Student: Which surface of the target does this antibody Fv cover?

Tutor: It covers a patch of helices and neighboring loops on 5-carboxymethyl-2-hydroxymuconate Delta-isomerase from Gammaproteobacteria, where charged side chains lie among alanines and leucines. Every structure and binding outcome here is a prediction drawn from a modeled interface, with nothing measured.

Student: The target sequence is: MPHFVIDCAQEVLEGRDQQAVLRALHQAALASGLFNEAAIKVRINSYATYLAGGSQDPFIHLFAHILDGRTADQRAELSKLMVAELTRLFPEVPKIAANVYEMSRQDYVSRQMLESGDGH

The starting design is: VH: QVQLVQSGAEVKKPGSSVKVSCKASGYTFANYFTSWVRQAPGQGLEYLGIILLKRNFINYNEKFKGRVTITADKSTSTAYMELSSLRSEDTAVYYCARRTGGPSGPPIYNDVWGQGTMVTVSS VL: DVVMTQSPLSLPVTLGQPASISCRSSQSLFPVLLSKILYWFQQRPGQSPRRLIYEGSNRDSGVPDRFSGSGSGTDFTLKISRVEAEDVGVYYCMQAWAGRLTFGQGTKLEIK

In silico complex, binder last:
Amino acid sequence: MPHFVIDCAQEVLEGRDQQAVLRALHQAALASGLFNEAAIKVRINSYATYLAGGSQDPFIHLFAHILDGRTADQRAELSKLMVAELTRLFPEVPKIAANVYEMSRQDYVSRQMLESGDGH
Amino acid sequence: QVQLVQSGAEVKKPGSSVKVSCKASGYTFANYFTSWVRQAPGQGLEYLGIILLKRNFINYNEKFKGRVTITADKSTSTAYMELSSLRSEDTAVYYCARRTGGPSGPPIYNDVWGQGTMVTVSS
Amino acid sequence: DVVMTQSPLSLPVTLGQPASISCRSSQSLFPVLLSKILYWFQQRPGQSPRRLIYEGSNRDSGVPDRFSGSGSGTDFTLKISRVEAEDVGVYYCMQAWAGRLTFGQGTKLEIK
Repeated sequence: MPHFVIDCAQEVLEGRDQQAVLRALHQAALASGLFNEAAIKVRINSYATYLAGGSQDPFIHLFAHILDGRTADQRAELSKLMVAELTRLFPEVPKIAANVYEMSRQDYVSRQMLESGDGH
Repeated sequence: QVQLVQSGAEVKKPGSSVKVSCKASGYTFANYFTSWVRQAPGQGLEYLGIILLKRNFINYNEKFKGRVTITADKSTSTAYMELSSLRSEDTAVYYCARRTGGPSGPPIYNDVWGQGTMVTVSS
Repeated sequence: DVVMTQSPLSLPVTLGQPASISCRSSQSLFPVLLSKILYWFQQRPGQSPRRLIYEGSNRDSGVPDRFSGSGSGTDFTLKISRVEAEDVGVYYCMQAWAGRLTFGQGTKLEIK
């Protein structure tokens, strides 16, 4: 269920094995202890055109979308863990941030839920 | 073969400056971090700073900020460390080192070291 | 600022016996991440430092399997299962964060 969506300046990824970056972020998310591994999804959107603080200084932002039911402290620790891993991978990028959005269980549906007859 | 070859030993007077070079070969220099570390006689290792030319990224140890200047030249694949206002306490072996892993690997630090440059500060 | 503290600073060892060197970080934030940024180096007399262990526990290429790194949280250990004469030298732990490197004080290993 958790989705980790990375938006970044295109040049951040130059010379990088993007699958290796995704695997590192997957492992950081798993290390949070909040998710089953099979449910974790991680992906990168890179932008050729952007402004950050009025300039083209490189940036990275991670959006975590997780089901509701975690505490505010758990969400905050998740954000810190993901920013720490991004900083380890990209020490040359000063503009790194993350936040957590909650998805409502009432309107979250998967194919597995439909096929199992759970419906909710 | 990956190599870092440093400039030769130097003897300097207090108050002067020294500039140590570190020439890289066997890899695309601009794409890798080069760190600078020193070791006073009988002492441990001390970080000075690091450079990544591709991103114009430089970080200095705050202890040396204002006295240390780290630069690089892409065309010669050479990093430089300059230390100004030299004192006897700056007598040390100065090393450069590379971050390993390359573009496709994890960011693993200091896999290859230069041979060291002895800098002696005396009257 | 992170401080890396090694213990002991001097380690006399009998040939063929085990040796153990501790490294403690002053910071405890994200203990799982700290293992990813922790390194061990060996400096033989008159030589440049050589990396032994990267990311807490991974042996570098050409490092004998008698060397092992372990630890969690803020506490890390380098072990030599059977000390050999060639192991004489100074051992450093190092943390790397955002391009900044912090070394421990060093542990001098000597043969009794």

How do we tell the residues apart?

Tutor: Binder residues carry VH or VL, and those without a chain label belong to the target. Numbering is sequential along each chain, with no antibody scheme. Each round mutates the baseline, meaning the best design so far.

Student: VH S104 only grazes the target's G15, D17 and A20. Is the binder improved by S to T at position 104?

Tutor: It appears not; predicted binding is about the same. Threonine just brushes D17, so its extra methyl group probably finds little to rest against. Serine stays.

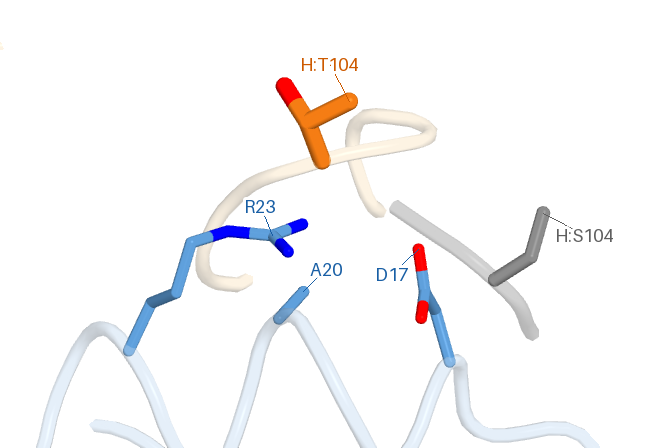
S to T at VH position 104 is overlaid near target D17, A20 and R23, with the old side chain gray, the new one orange and target residues blue. Throughout, dashed lines are the polar contacts of just the one model drawn; the description keeps to bonds found in a majority of the models.

Student: VH F33 rests against P91. How would F to V at position 33 change engagement with the target?

Tutor: It leaves modeled engagement about level, so the baseline stands. Valine merely skims E92. VH R99 gains a salt bridge to E92, and VH P106 and VH P107 add packing, but VH R55 loses its salt bridge to E14 and other packing lapses. The gains and losses may cancel.

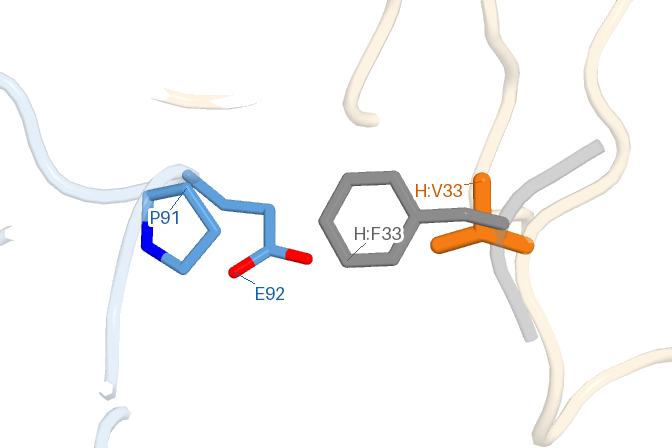
F to V at VH position 33 is shown with target P91 and E92.

Student: VH F57 lies against P91 and E92, VH R99 is near the like-charged R16, VH S104 grazes the target, and VL I37 leans on R88. What happens to affinity with F to N at position 57, R to Y at position 99 and S to A at position 104 in VH, plus I to W at position 37 in VL?

Tutor: The combination lowers predicted affinity and is dropped. No reliable pose emerges, so contacts cannot explain the loss, and no single mutation can take the blame.

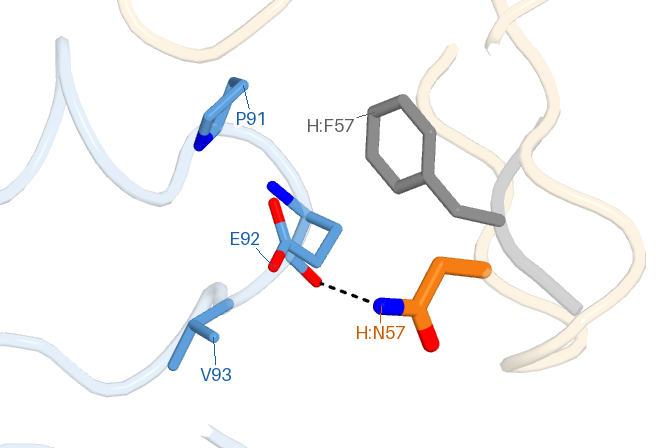
F to N at VH position 57 is shown with target P91, E92 and V93.

Student: VH P107 sits against R88 and L89, while VL K36 pairs with E85 and lies along R88. VH S104 makes only glancing contact, as does VL G99 with P91. Take S to H at position 104 and P to Y at position 107 in VH, with K to N at position 36 and G to M at position 99 in VL. True or false: these boost affinity.

Tutor: False; computed affinity falls sharply, and the baseline is kept. The binder cannot be placed with confidence. Losing the lysine's salt bridge or crowding the interface could each contribute, but this round cannot separate them.

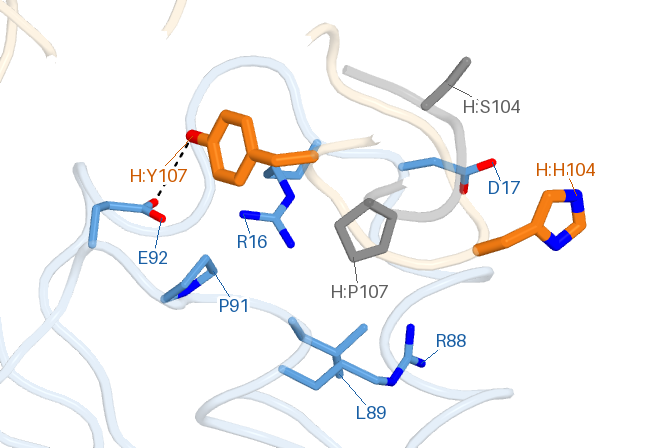
P to Y at VH position 107 and S to H at VH position 104 are shown with target R16, D17, R88, L89, P91 and E92.

Student: VL F30 contacts K80 and A84. In your opinion, does F to P at position 30 push affinity up or down?

Tutor: Up, by prediction, and this becomes the baseline. Proline sits against K80 and L81, the backbone of VL S28 gains a hydrogen bond to K80, and VL V32 meets A31. Proline restricts the backbone, so it may hold CDR-L1 in a shape that suits these helices.

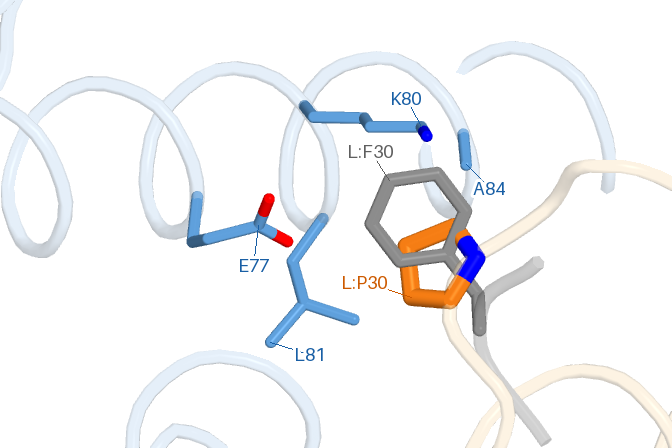
F to P at VL position 30 is shown with target E77, K80, L81 and A84.

Student: VH Y109 scarcely reaches P91. Is it correct that Y to N at position 109 outperforms the baseline?

Tutor: No; predicted performance is on par, and tyrosine stays. Asparagine makes no lasting target contact, which suggests the ring contributes little directly.

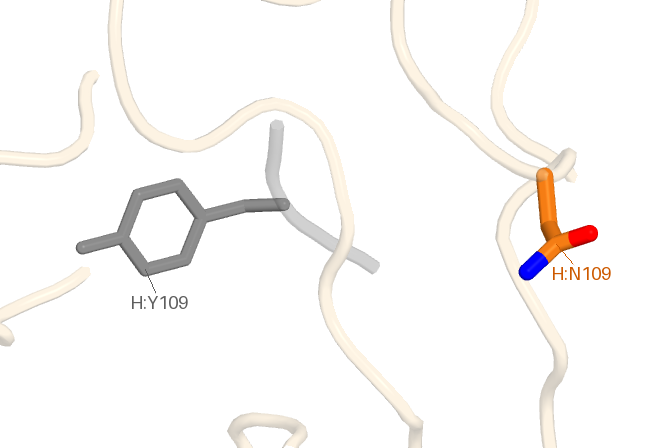
Y to N at VH position 109 is overlaid, with no target residue close enough to draw.

Student: VL I37 leans on R88. Is the binder improved by I to W at position 37 alone?

Tutor: It appears not; predicted binding worsens greatly, so isoleucine remains. There is no trustworthy pose to inspect, but tryptophan may be too bulky for the space beside R88. It could also have contributed to the loss in the earlier combination that includes it.

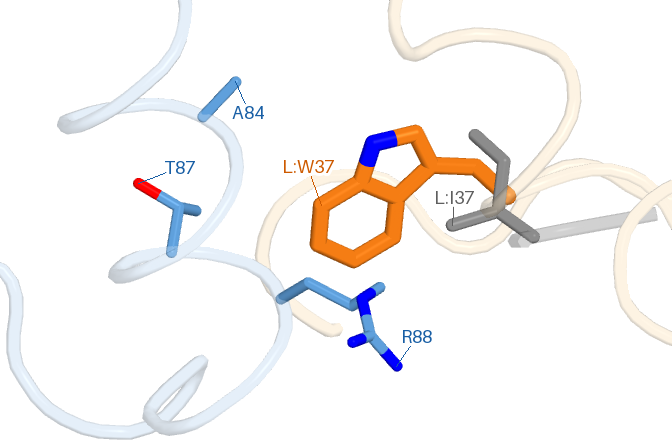
I to W at VL position 37 is shown with target A84, T87 and R88.

Student: Back at VH Y109, with its faint touch on P91, how would Y to K at position 109 change engagement?

Tutor: It weakens modeled engagement and is not kept. Lysine finds no stable partner and the pose shifts: VH P103 meets A20, V21 and L89, while VL S28 loses its hydrogen bond to K80. Since asparagine is tolerated, the likelier cause is the added positive charge, perhaps unwelcome near R16 and R88, rather than the missing ring.

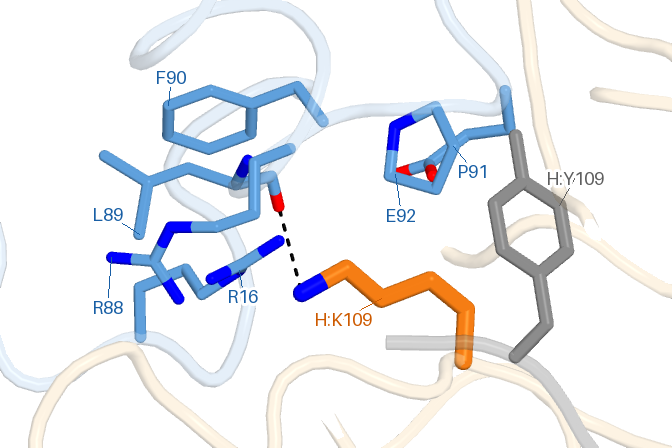
Y to K at VH position 109 is overlaid near target R16, R88, L89, F90, P91 and E92.

Student: VH F33 contacts P91, VH P103 rests on G15, VH S104 now shares a backbone hydrogen bond with G15, and VH P107 meets L89. What do F to S at position 33, P to D at position 103, S to L at position 104 and P to T at position 107 together do to affinity?

Tutor: They lower it in the prediction, and none is retained. The aspartate only brushes G15 and R16, and the other new residues hold no steady contact. VH R55 gains a salt bridge to E92 but also nears the positive R16. Lost packing plausibly matters, though no mutation is isolated.

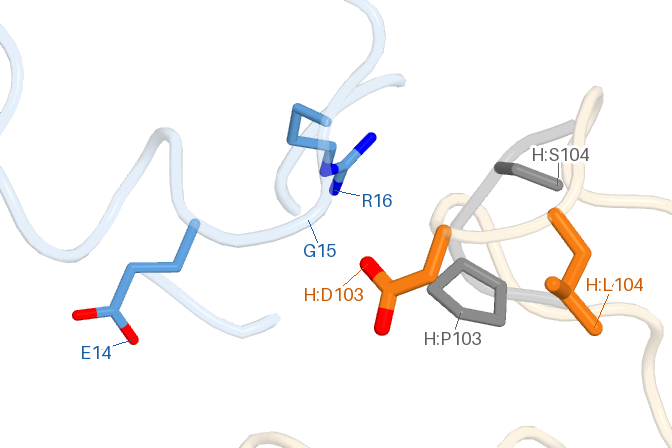
S to L at VH position 104 and P to D at VH position 103 are overlaid near target E14, G15 and R16.

Student: VL K36 forms a salt bridge with E85 and lies along R88 despite their like charges. True or false: K to W at position 36 boosts affinity.

Tutor: False; predicted affinity drops steeply, and lysine stays. The pose is too uncertain to read. Tryptophan cannot form that salt bridge and adds bulk, and either could hurt. The earlier combination with asparagine here also fares very poorly, consistent with a role for the charge.

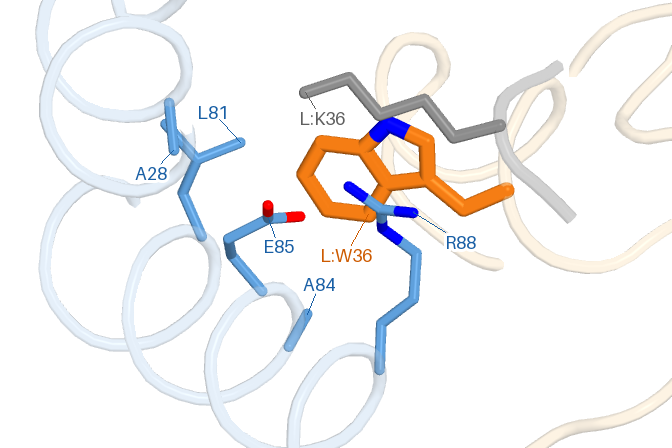
K to W at VL position 36 is shown with target A28, L81, A84, E85 and R88.

Student: VL L33 rests on A84 and E85. Would you expect L to I at position 33 to push affinity up or down?

Tutor: Up, by a large predicted margin, giving a new baseline. Isoleucine keeps those contacts and adds L81, while VH K54 settles against E14. Branching closer to the backbone probably fits this helix face better than leucine's shape does.

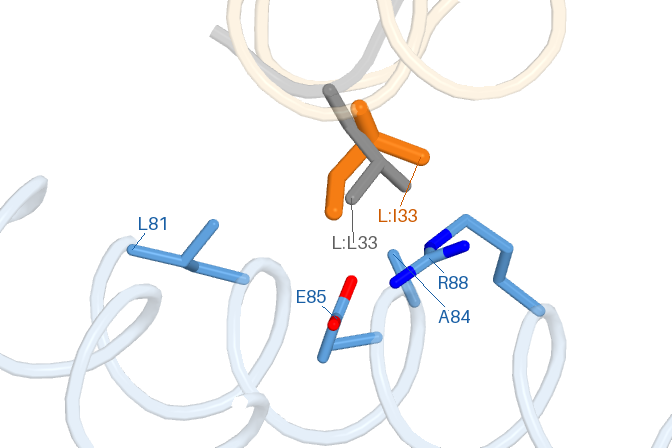
L to I at VL position 33 is shown with target L81, A84, E85 and R88.

Student: VL W97 covers A84, T87 and R88. Is it correct that W to Y at position 97 outperforms the baseline?

Tutor: No; the two are computed to be on par, so the baseline holds. Tyrosine still lies against T87 and R88 and hydrogen bonds to the backbone of A84, while VH K54 loses its packing with E14. The new bond may offset the smaller ring.

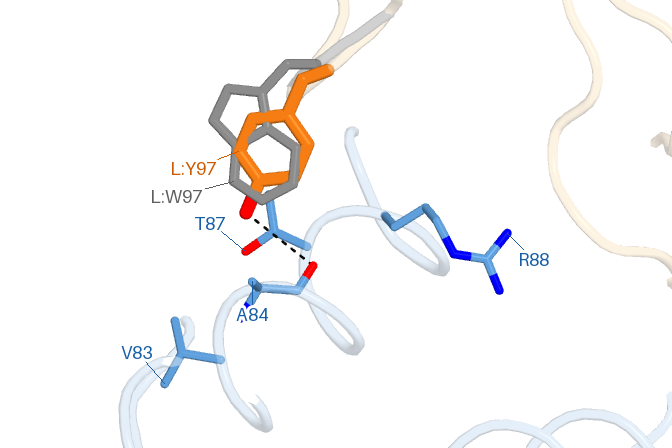
W to Y at VL position 97 is shown with target V83, A84, T87 and R88.

Student: VH G101 has no stable contact, and VH P106 skims R88 and L89. VL I33 meets L81, A84 and E85, and VL W97 covers A84, T87 and R88. Is the binder improved by G to I at position 101 and P to G at position 106 in VH, with I to V at position 33 and W to Y at position 97 in VL?

Tutor: It appears so; predicted binding improves, and all four enter the baseline. VH I101 lies against R16, VH G106 brushes R16, R88 and L89, VL V33 meets A84, E85 and R88, and VL Y97 repeats its previous contacts. VH S104 gains a hydrogen bond to R88, VH P107 reaches P91 and VL P30 reaches A84, while some other VH packing on P91 and E92 is lost. CDR-H3 may be seated better, but the credit belongs to the set.

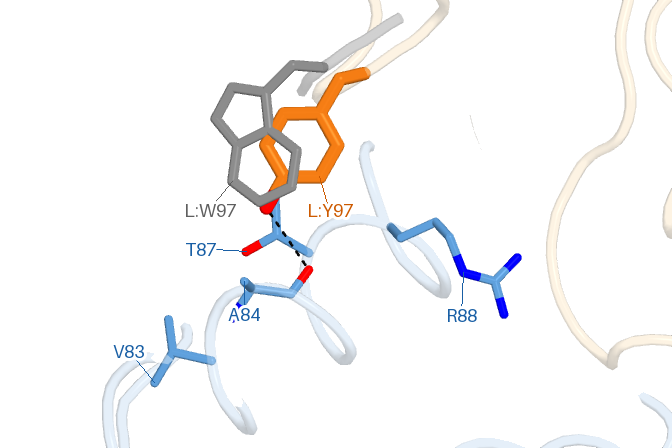
W to Y at VL position 97, one of this round's mutations, is shown with target V83, A84, T87 and R88.

Student: VH F57 now rests on E92. How would F to Y at position 57 change engagement?

Tutor: Modeled engagement is essentially unchanged, and phenylalanine stays. Tyrosine rests on E92 too, and VH R55 regains contact there. The ring seems to do the same job with or without a hydroxyl.

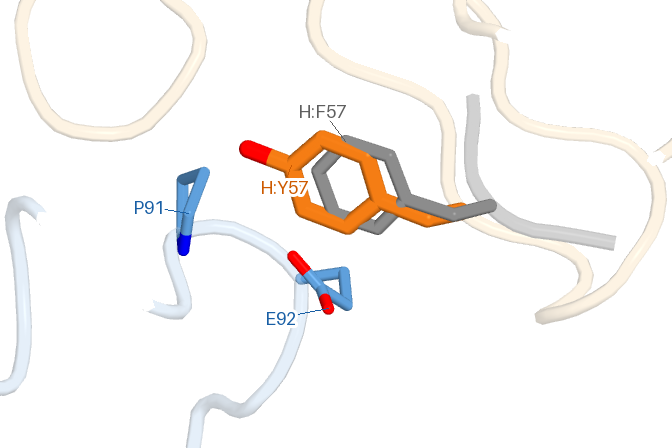
F to Y at VH position 57 is shown with target P91 and E92.

Student: VH F33 also lies against E92 now. What does F to Y at position 33 do to affinity?

Tutor: Nothing meaningful; predicted affinity holds steady, as does the baseline. Tyrosine keeps the contact and adds a hydrogen bond to E92, and the backbone of VH S104 bonds to R88. Such bonds may only repay the cost of displacing water.

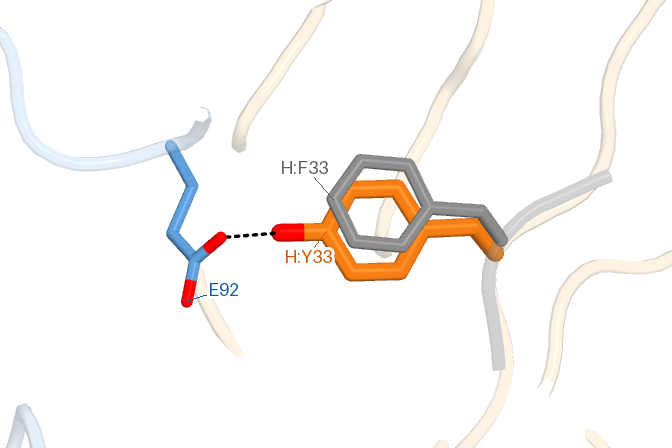
F to Y at VH position 33 is shown with target E92.

Student: VL V32 touches A31. True or false: V to M at position 32 boosts affinity.

Tutor: False; expected affinity stays level, so valine remains. Methionine spreads across Q27, A28, A31 and L81, but immobilizing its flexible side chain may cost what the wider contact earns.

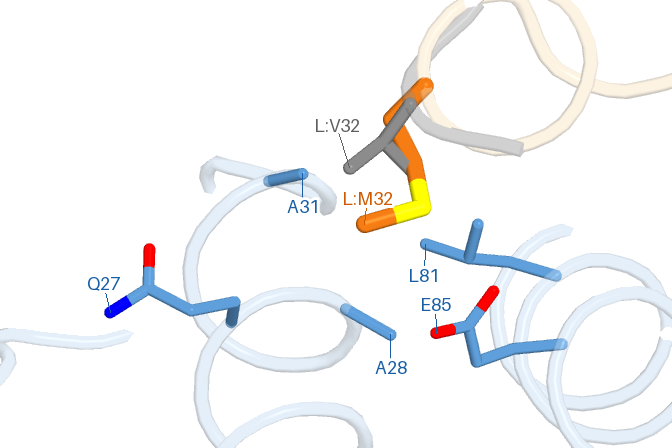
V to M at VL position 32 is shown with target Q27, A28, A31, L81 and E85.

Student: The backbone of VH G105 hydrogen bonds to R16. In your view, does G to D at position 105 push affinity up or down?

Tutor: Down, by prediction, so glycine is kept. Aspartate only grazes L89, and both the bond to R16 and the one from VH S104 to R88 disappear. An acid might seem suited to these arginines, but the loop probably needs glycine's small size or backbone freedom.

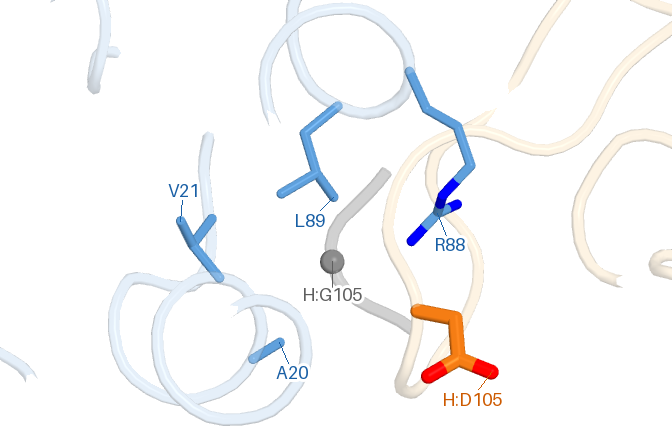
G to D at VH position 105 is shown with target A20, V21, R88 and L89.

Student: Which design ranks highest overall?

Tutor: The one with G to I at position 101 and P to G at position 106 in VH, and F to P at position 30, L to V at position 33 and W to Y at position 97 in VL. It is predicted to bind far better than the start, with a confidently modeled interface.

Its sequence is: VH: QVQLVQSGAEVKKPGSSVKVSCKASGYTFANYFTSWVRQAPGQGLEYLGIILLKRNFINYNEKFKGRVTITADKSTSTAYMELSSLRSEDTAVYYCARRTIGPSGGPIYNDVWGQGTMVTVSS VL: DVVMTQSPLSLPVTLGQPASISCRSSQSLPPVVLSKILYWFQQRPGQSPRRLIYEGSNRDSGVPDRFSGSGSGTDFTLKISRVEAEDVGVYYCMQAYAGRLTFGQGTKLEIK

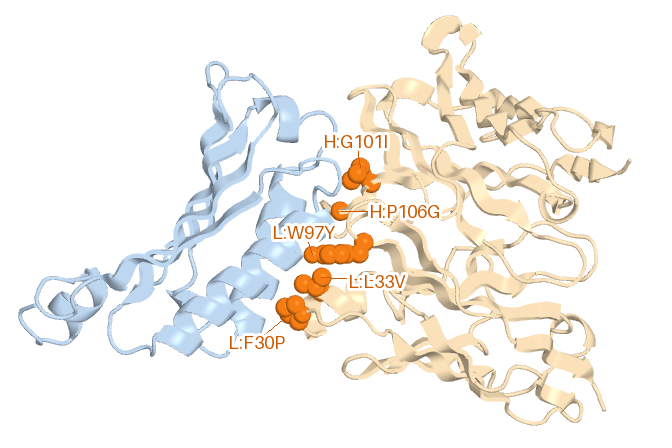
The whole final complex is shown with the target pale blue, the binder pale orange and side chains that differ from the start as orange spheres.

Student: So what does this target want from a binder?

Tutor: The predictions favor a close fit along the helix from L81 to L89, centered on R88. That means proline at VL 30 and a compact, beta-branched side chain at VL 33, where isoleucine helps alone and valine appears only in combination. They favor keeping VL K36 paired with E85 and VL I37 against R88, with tryptophan or tyrosine at VL 97. VL E55 also forms a salt bridge with R88, though it is never varied.

In the favored CDR-H3, VH I101 and the backbone of VH G105 meet R16, VH S104 bonds to R88, VH P107 covers L89 and P91, and VH R99 pairs with E92. Of those interactions, only the glycine's is probed by a single mutation in that design.

The predictions argue against tryptophan at VL 36 or VL 37, lysine at VH 109 and aspartate at VH 105. Extra hydroxyls near E92 or a longer side chain at VL 32 bring no clear computed gain, so side-chain fit and loop shape appear to matter more here than simply adding contacts.